The target is NADH pyrophosphatase.

Target sequence: MKKIDDLKAGVAVIILNKENQVLLQKRADVGLWGIPSGHVEIGETVSEAVIREVKEETNLDVRIEKLIGVYSDPDSQVFKYPNGKAVHFITTCFLAEITGGELTCNSDESLEIKFFDPDNLPADLLTMHPQWLEDALSKKETAFIR

Starting binder: SRPPDELTPEEEALADRIAWFVQEIARHAGESGESPWAYFRRVMKNGPNAGLSDAQLQRIFNRIWAVLQ

Co-folded model of the target and the binder:
């Protein structure tokens, strides 16, 4: 097994509107849809990171409703880079409710930000994110540990 | 000018920015049976990088795919 060079904390957030539609962002780098996510910065709690990332990416204000799960499996959370570095992310995923703001695509990292019906998700969705969506929609009371 | 298989600075920057995508390519190939190259090419041609030639895409794919090997 190759050496892992670094360990980073990440957050991901599933945001539902009052119609139970999920917010997705279309990535500027490859044009695939995914849920809002980002790094936890030094000195931040995971709650602060969620609120900051959502505001930066979407201009929405949110309140965390629950912890959906922690996703740390090296099979899906280790990213290798051409410089030879391997980074293992431990990502905490939350369900959040919109409390204010007006949806805008504020980030150079997104081409588009849009709500989708969970029964009619875009075909060009990142495949790792459907698991996190399924977990969020499962109505399980306790968080997933993956 | 440059050797045929050498990435330009712009191609290297893109490869660095999308290196993470190699994990998604591998996952999709395992689930669907579509070849890693075919999927990569299709995604890139249907997204913001559609202007890149097949030769450019092949060089970028080879660079990021090697990361998994």
């Amino acid at each position: 097994m190759k050496k892992i060079d670094d360990l980073k904390a990440g957050v991901a957030v599933i945001i539902l509107n009052k119609e139970n539609q999920v917010l997705l962002q279309k990535r500027a780098d490859v044009g695939l849809w995914g849920i809002p996510s980002g790094h936890v910065e030094i000195g931040e709690t995971v709650s602060e990171a969620v609120i900051r990332e959502v505001k930066e990416e979407t201009n929405l204000d949110v309140r965390i409703e629950k912890l959906i799960g922690v996703y740390s499996d090296p099979d899906s959370q280790v990213f290798k880079y051409p410089n030879g570095k391997a980074v293992h992310f431990i990502t905490t995923c939350f369900l959040a409710e919109i409390t204010g703001g007006e949806l805008t695509c504020n980030s150079d990292e997104s081409l588009e930000i849009k709500f989708f019906d969970p029964d009619n998700l875009p075909a060009d969705l990142l495949t790792m994110h459907p698991q996190w969506l399924e977990d969020a929609l499962s109505k399980k009371e306790t968080a997933f540990i993956r | 000018s440059r050797p045929p298989d050498e990435l330009t600075p712009e191609e290297e920057a893109l490869a660095d920015r999308i290196a993470w995508f190699v994990q998604e390519i591998a996952r999709h190939a395992g689930e669907s049976g579509e070849s890693p190259w075919a999927y990569f090419r299709r995604v890139m041609k249907n997204g913001p990088n559609a202007g890149l030639s097949d030769a450019q895409l092949q060089r970028i794919f080879n660079r990021i795919w090697a990361v998994l090997q």

All structures and binding outcomes here are computer predictions, not measurements.

The first design paired M44->N with N49->F. The binder's M44 had no steady target contact, while its loop residue N49 hydrogen-bonded to the backbone of target D29. The pair yielded a binder predicted to grip less firmly than the starting sequence, which remained the template. No reliable pose emerged. Phenylalanine cannot make that side-chain bond, but either mutation could have been responsible.

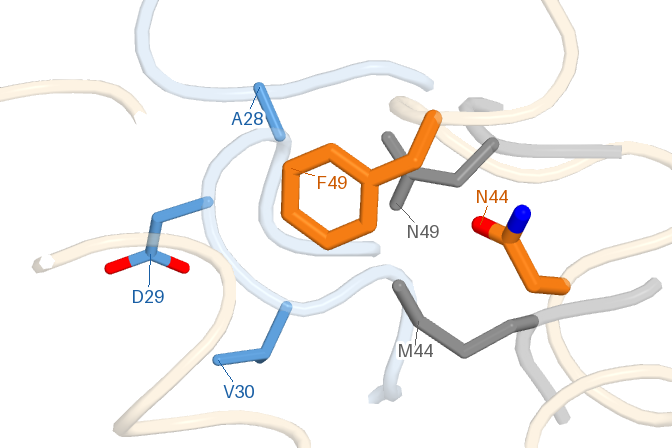
M44->N and N49->F near target A28, D29 and V30, with old side chains gray, new ones orange and target residues blue. Throughout, dashed lines are the polar contacts of just the one model drawn; the discussion ignores those that don't recur across predictions.

D16->M changed a residue in the binder's first helix that only grazed target Y81 and P82. Afterward, predicted affinity was higher, and this became the template. M16 packed against target Y81, P82 and N83, and binder W20 gained contact with target M128. A flexible, nonpolar side chain probably suited the tyrosine and proline rings better than a short, charged one.

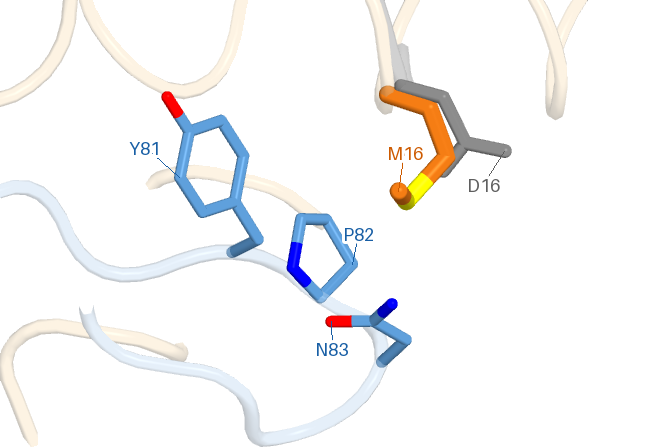
D16->M beside target Y81, P82 and N83.

Next came R17->E with R63->Q. Binder R17 brushed target D29, and R63, in the third helix, rested on target P82. Together they were expected to lower affinity sharply and were dropped. The model could not place the binder confidently. An acid near D29 may have been repelled, though the two mutations could not be separated.

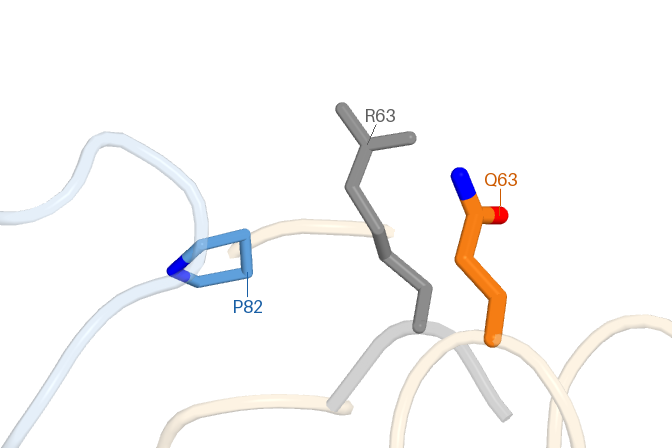
R63->Q near target P82, laid onto the template's pose.

V67->A trimmed a third-helix residue that packed against target K80, Y81 and P82. For this mutation, predicted binding was about steady, and the template stayed. Alanine kept only Y81, while binder Q23 and M44 picked up target F79 and V30, respectively. Valine's extra contacts were apparently dispensable or compensated for.

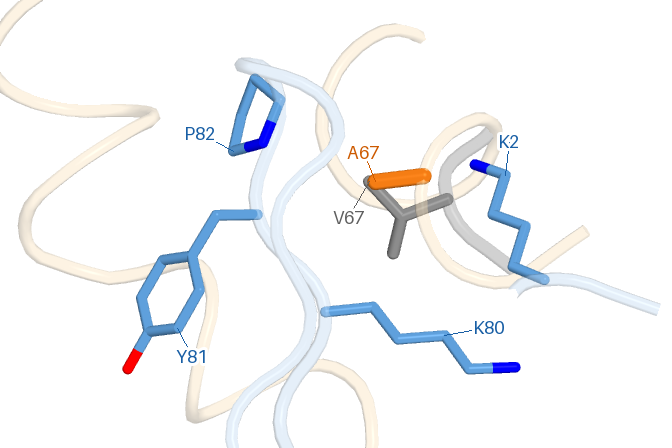
V67->A with target K80, Y81 and P82.

E24->D shortened a first-helix residue that lay against target L126 and T127, hydrogen-bonding to T127 and to the backbone of T127 and M128. It yielded a binder predicted to hold on more firmly, which became the template. Aspartate kept all those contacts, and binder Q23 gained packing on target F79. Perhaps the shorter acid made the same bonds with less flexibility to give up.

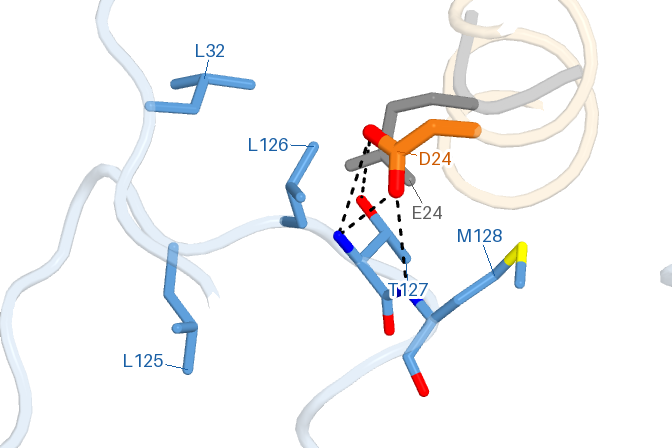
E24->D beside target L126, T127 and M128.

The following design combined R17->Y, at the light contact with target D29, and D24->E, at the bonds to target T127 and M128. After these mutations, computed affinity was far lower, and neither was kept. There was no trustworthy pose. Undoing the gain at position 24 probably contributed, but tyrosine's share was unknown.

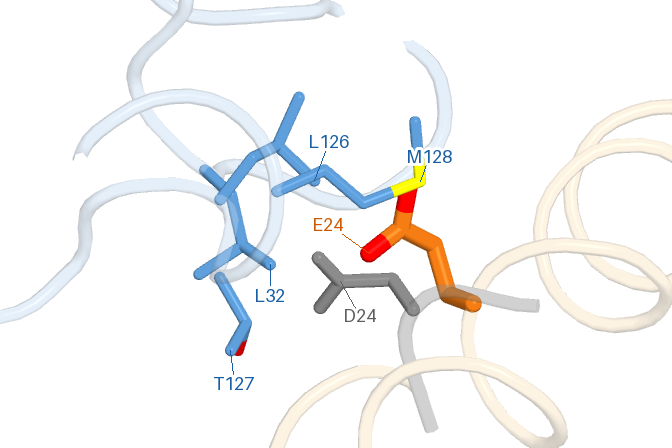
D24->E near target L126, T127 and M128, laid onto the template's pose.

R17->H then changed the binder's arginine near target D29 on its own. It was expected to reduce affinity greatly and was discarded. The binding pose was uncertain. So faint a contact hardly explained the loss, although all three replacements for R17 had removed a positive charge that might complement D29 or stabilize the binder.

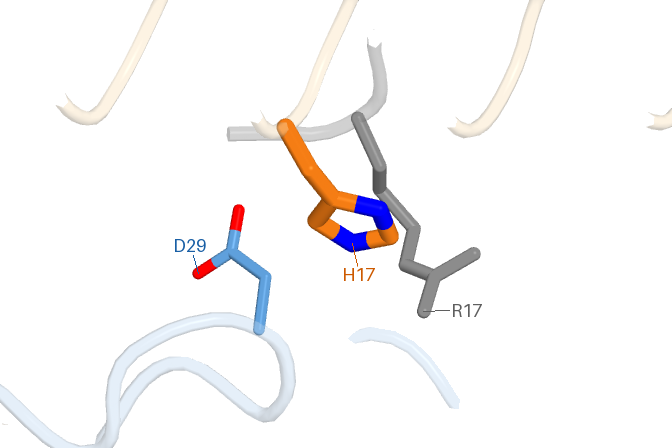
R17->H near target D29, laid onto the template's pose.

G47->E added a side chain to a binder loop that just skimmed target V30. Here, predicted binding was much lower, so the template stood. E47 only grazed target V30, G31 and L111. Binder Q23 and R27 found new backbone bonds, but A19 lost target P82 and W20 lost both its packing and its bond with target D29. The loop may have needed glycine's flexibility to seat the binder.

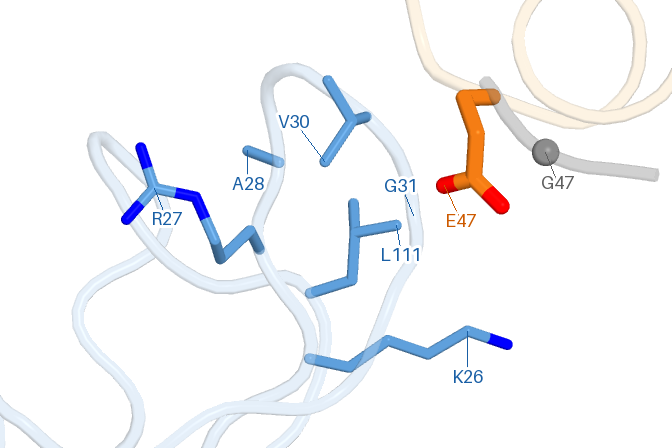
G47->E near target V30, G31 and L111.

A19->M enlarged a first-helix residue tucked against target Y81 and P82. The result was a binder predicted to grip far less firmly, and it was set aside. No convincing complex was found. Methionine had helped at position 16, but this spot probably lacked the room.

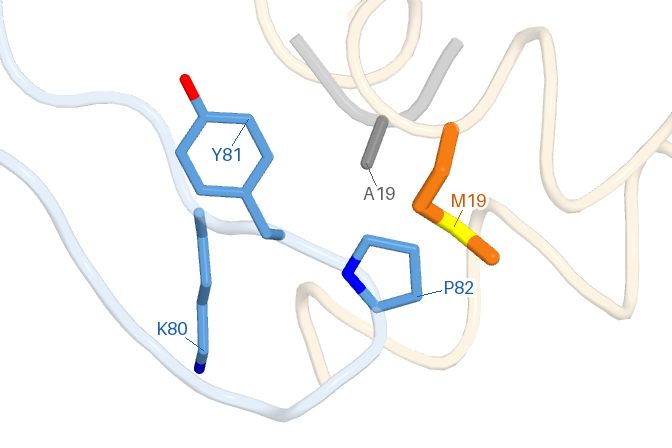
A19->M beside target K80, Y81 and P82.

Q23->N was tried together with V67->A. Binder Q23 bonded to the backbone of target V78 and packed on F79, while V67 touched target K80, Y81 and P82. With both mutations, predicted affinity was higher, making this the template. N23 kept glutamine's contacts and added a bond to the backbone of target S76. A67 retained target Y81 and bonded through its backbone to target K2. Since V67->A alone had been neutral on an earlier template, the shorter amide was the likelier source of the gain.

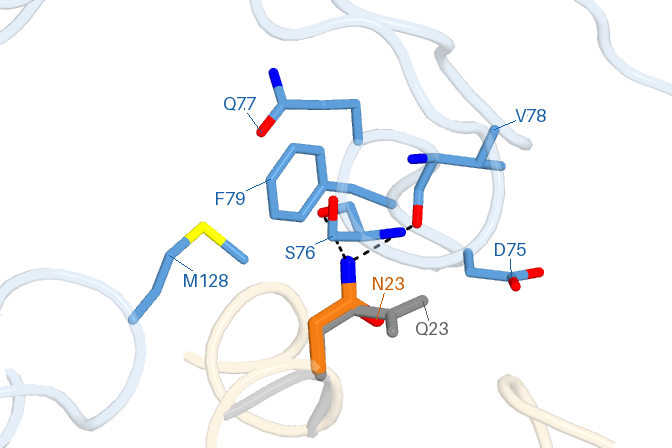
Q23->N with target S76, V78 and F79.

I18->R and R63->F replaced binder residues that packed on target D29 and V30, and on target P82, respectively. The combination was expected to weaken binding severely and was not adopted. It gave no dependable pose. Arginine may have suited nonpolar V30 poorly, but neither mutation was tested alone.

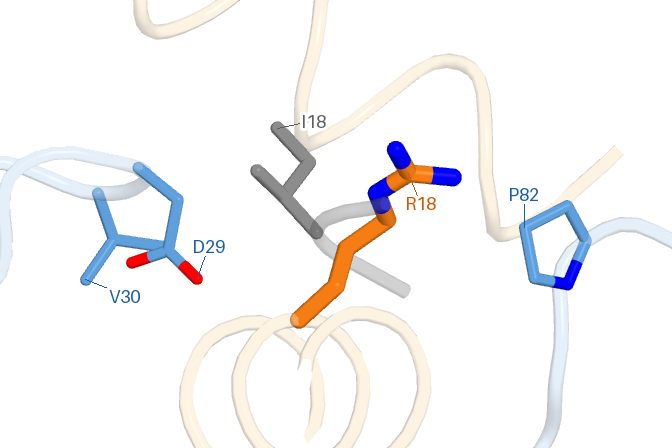
I18->R near target D29 and V30.

D24->E was next made alone, lengthening the binder's acid at target L126 and T127. For this design, modelled binding was far lower, and aspartate stayed. The model settled on no clear pose. Glutamate had been tolerated at the start, so the updated interface may have left less room for its extra carbon.

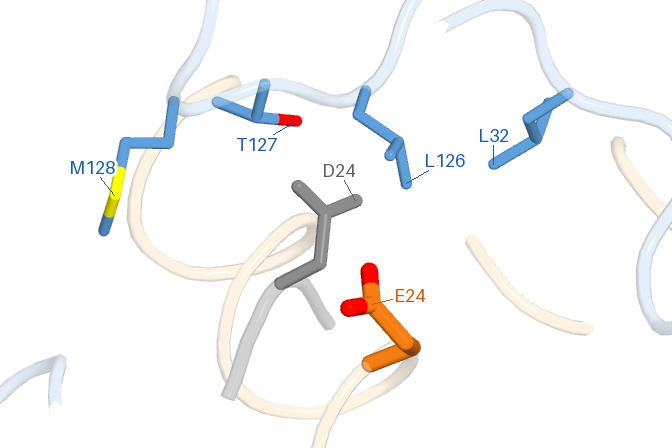
D24->E near target L126, T127 and M128, laid onto the template's pose.

I18->T put a smaller, polar residue where the binder packed on target D29 and V30. This yielded a binder with a weaker predicted grip, and the template was unchanged. Threonine reached V30 but not D29, suggesting that isoleucine's nonpolar bulk helped cover this target loop.

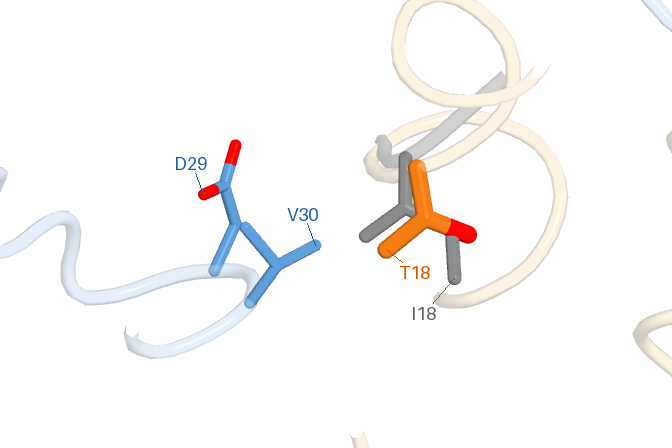
I18->T beside target D29 and V30.

Another design joined R27->Y and L68->Y. The binder's R27, in the first helix, lay on target T127 and M128, while L68, in the third, barely reached target K80. After the pair, computed affinity was higher, and both entered the template. Y27 kept arginine's partners, Y68 bonded through its backbone to K80, and binder H28 and Y39 gained hydrogen bonds to T127. Those extra bonds plausibly helped, though neither tyrosine could be credited alone.

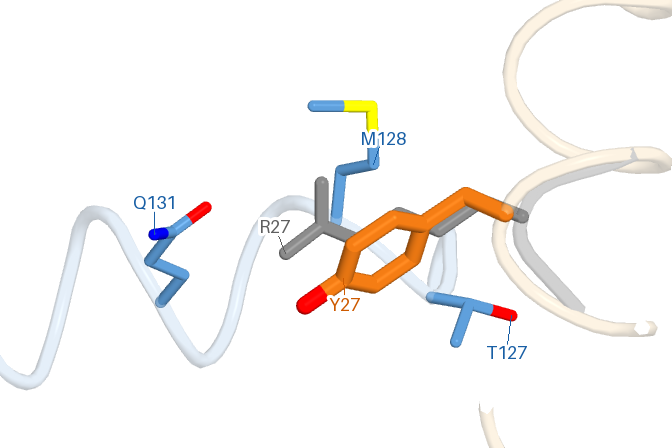
R27->Y with target T127, M128 and Q131.

Y27->K and N49->T altered the binder's packing on target T127 and M128 and its bond to the backbone of target D29. They were expected to lower affinity and were left behind. K27 kept both partners, but T49 made no steady contact. Binder D24 gained a bond to T127, while H28 and Y39 lost theirs and P48 left target G31. Losses at either site could have explained the drop.

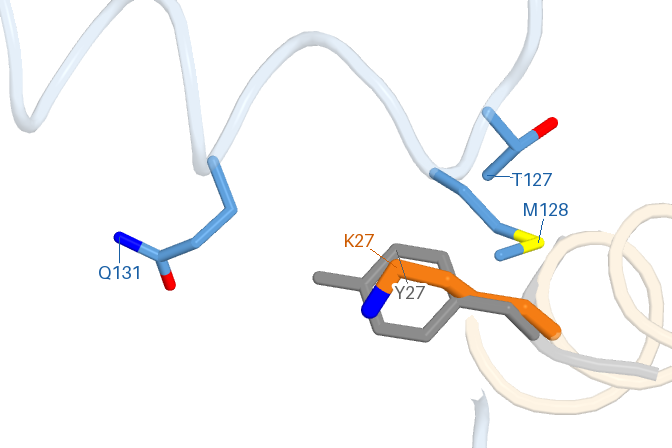
Y27->K with target T127, M128 and Q131.

A67->L enlarged the binder residue resting on target Y81. For this mutation, predicted binding was much lower, so alanine remained. Leucine touched target P82 instead of Y81, and binder D24 gained a bond to target T127. Since alanine and valine had both fitted, leucine was probably too long.

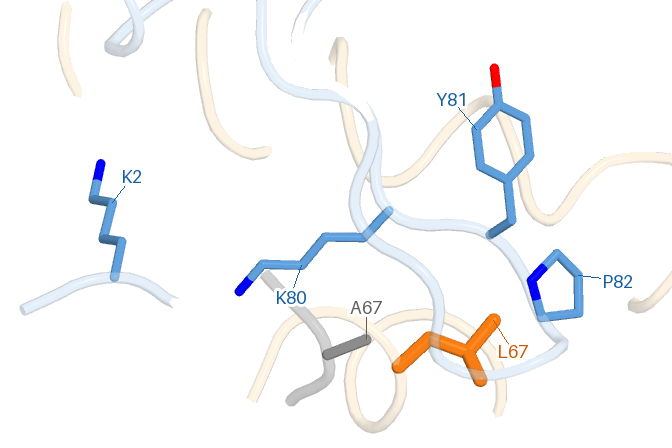
A67->L beside target K80, Y81 and P82.

D24->E and Y27->R restored two starting residues, where the binder bonded to the backbone of target T127 and M128 and packed along L126 to M128. They yielded a binder predicted to grip far less firmly, and the template was kept. Its pose could not be established. D24->E alone had caused a similar fall, so arginine's effect was unclear.

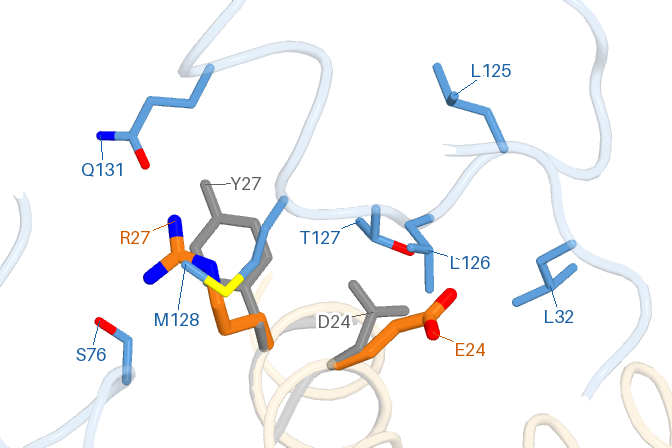
D24->E and Y27->R near target L126, T127 and M128, laid onto the template's pose.

The best design carried D16->M, Q23->N, E24->D, R27->Y, V67->A and L68->Y. It had a confidently modelled interface and was predicted to bind far better than the start.

Final binder: SRPPDELTPEEEALAMRIAWFVNDIAYHAGESGESPWAYFRRVMKNGPNAGLSDAQLQRIFNRIWAAYQ

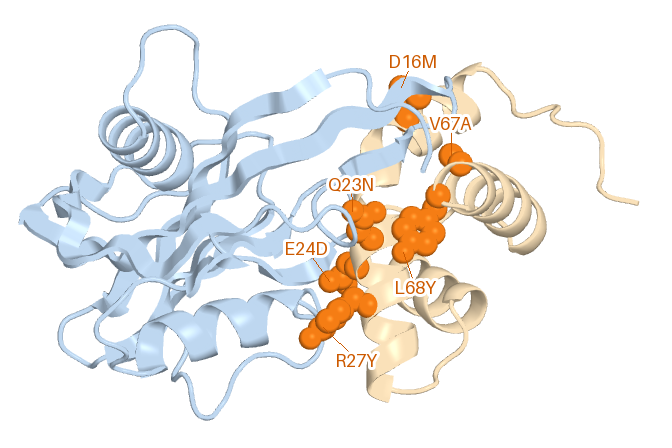
The final complex, with the target pale blue, the binder pale orange and side chains that differ from the start as orange spheres.

The predictions favored a binder whose first helix carried most of the interface. Against target Y81 and P82, they preferred methionine at binder position 16 and small residues at 19 and 67. Around target D29 and V30, they favored isoleucine at 18, alongside the unvaried aromatics W20 and F21. Short polar side chains suited the target's exposed backbone: aspartate at 24 for T127 and M128, and probably asparagine at 23 for S76 and V78. Tyrosines at 27 and 68 were favored as a pair.

The predictions also favored keeping binder R17 and G47 and, less certainly, N49 and R63, which changed only in combinations. They argued against long side chains at 19 and 67, threonine at 18 and a return to glutamate at 24.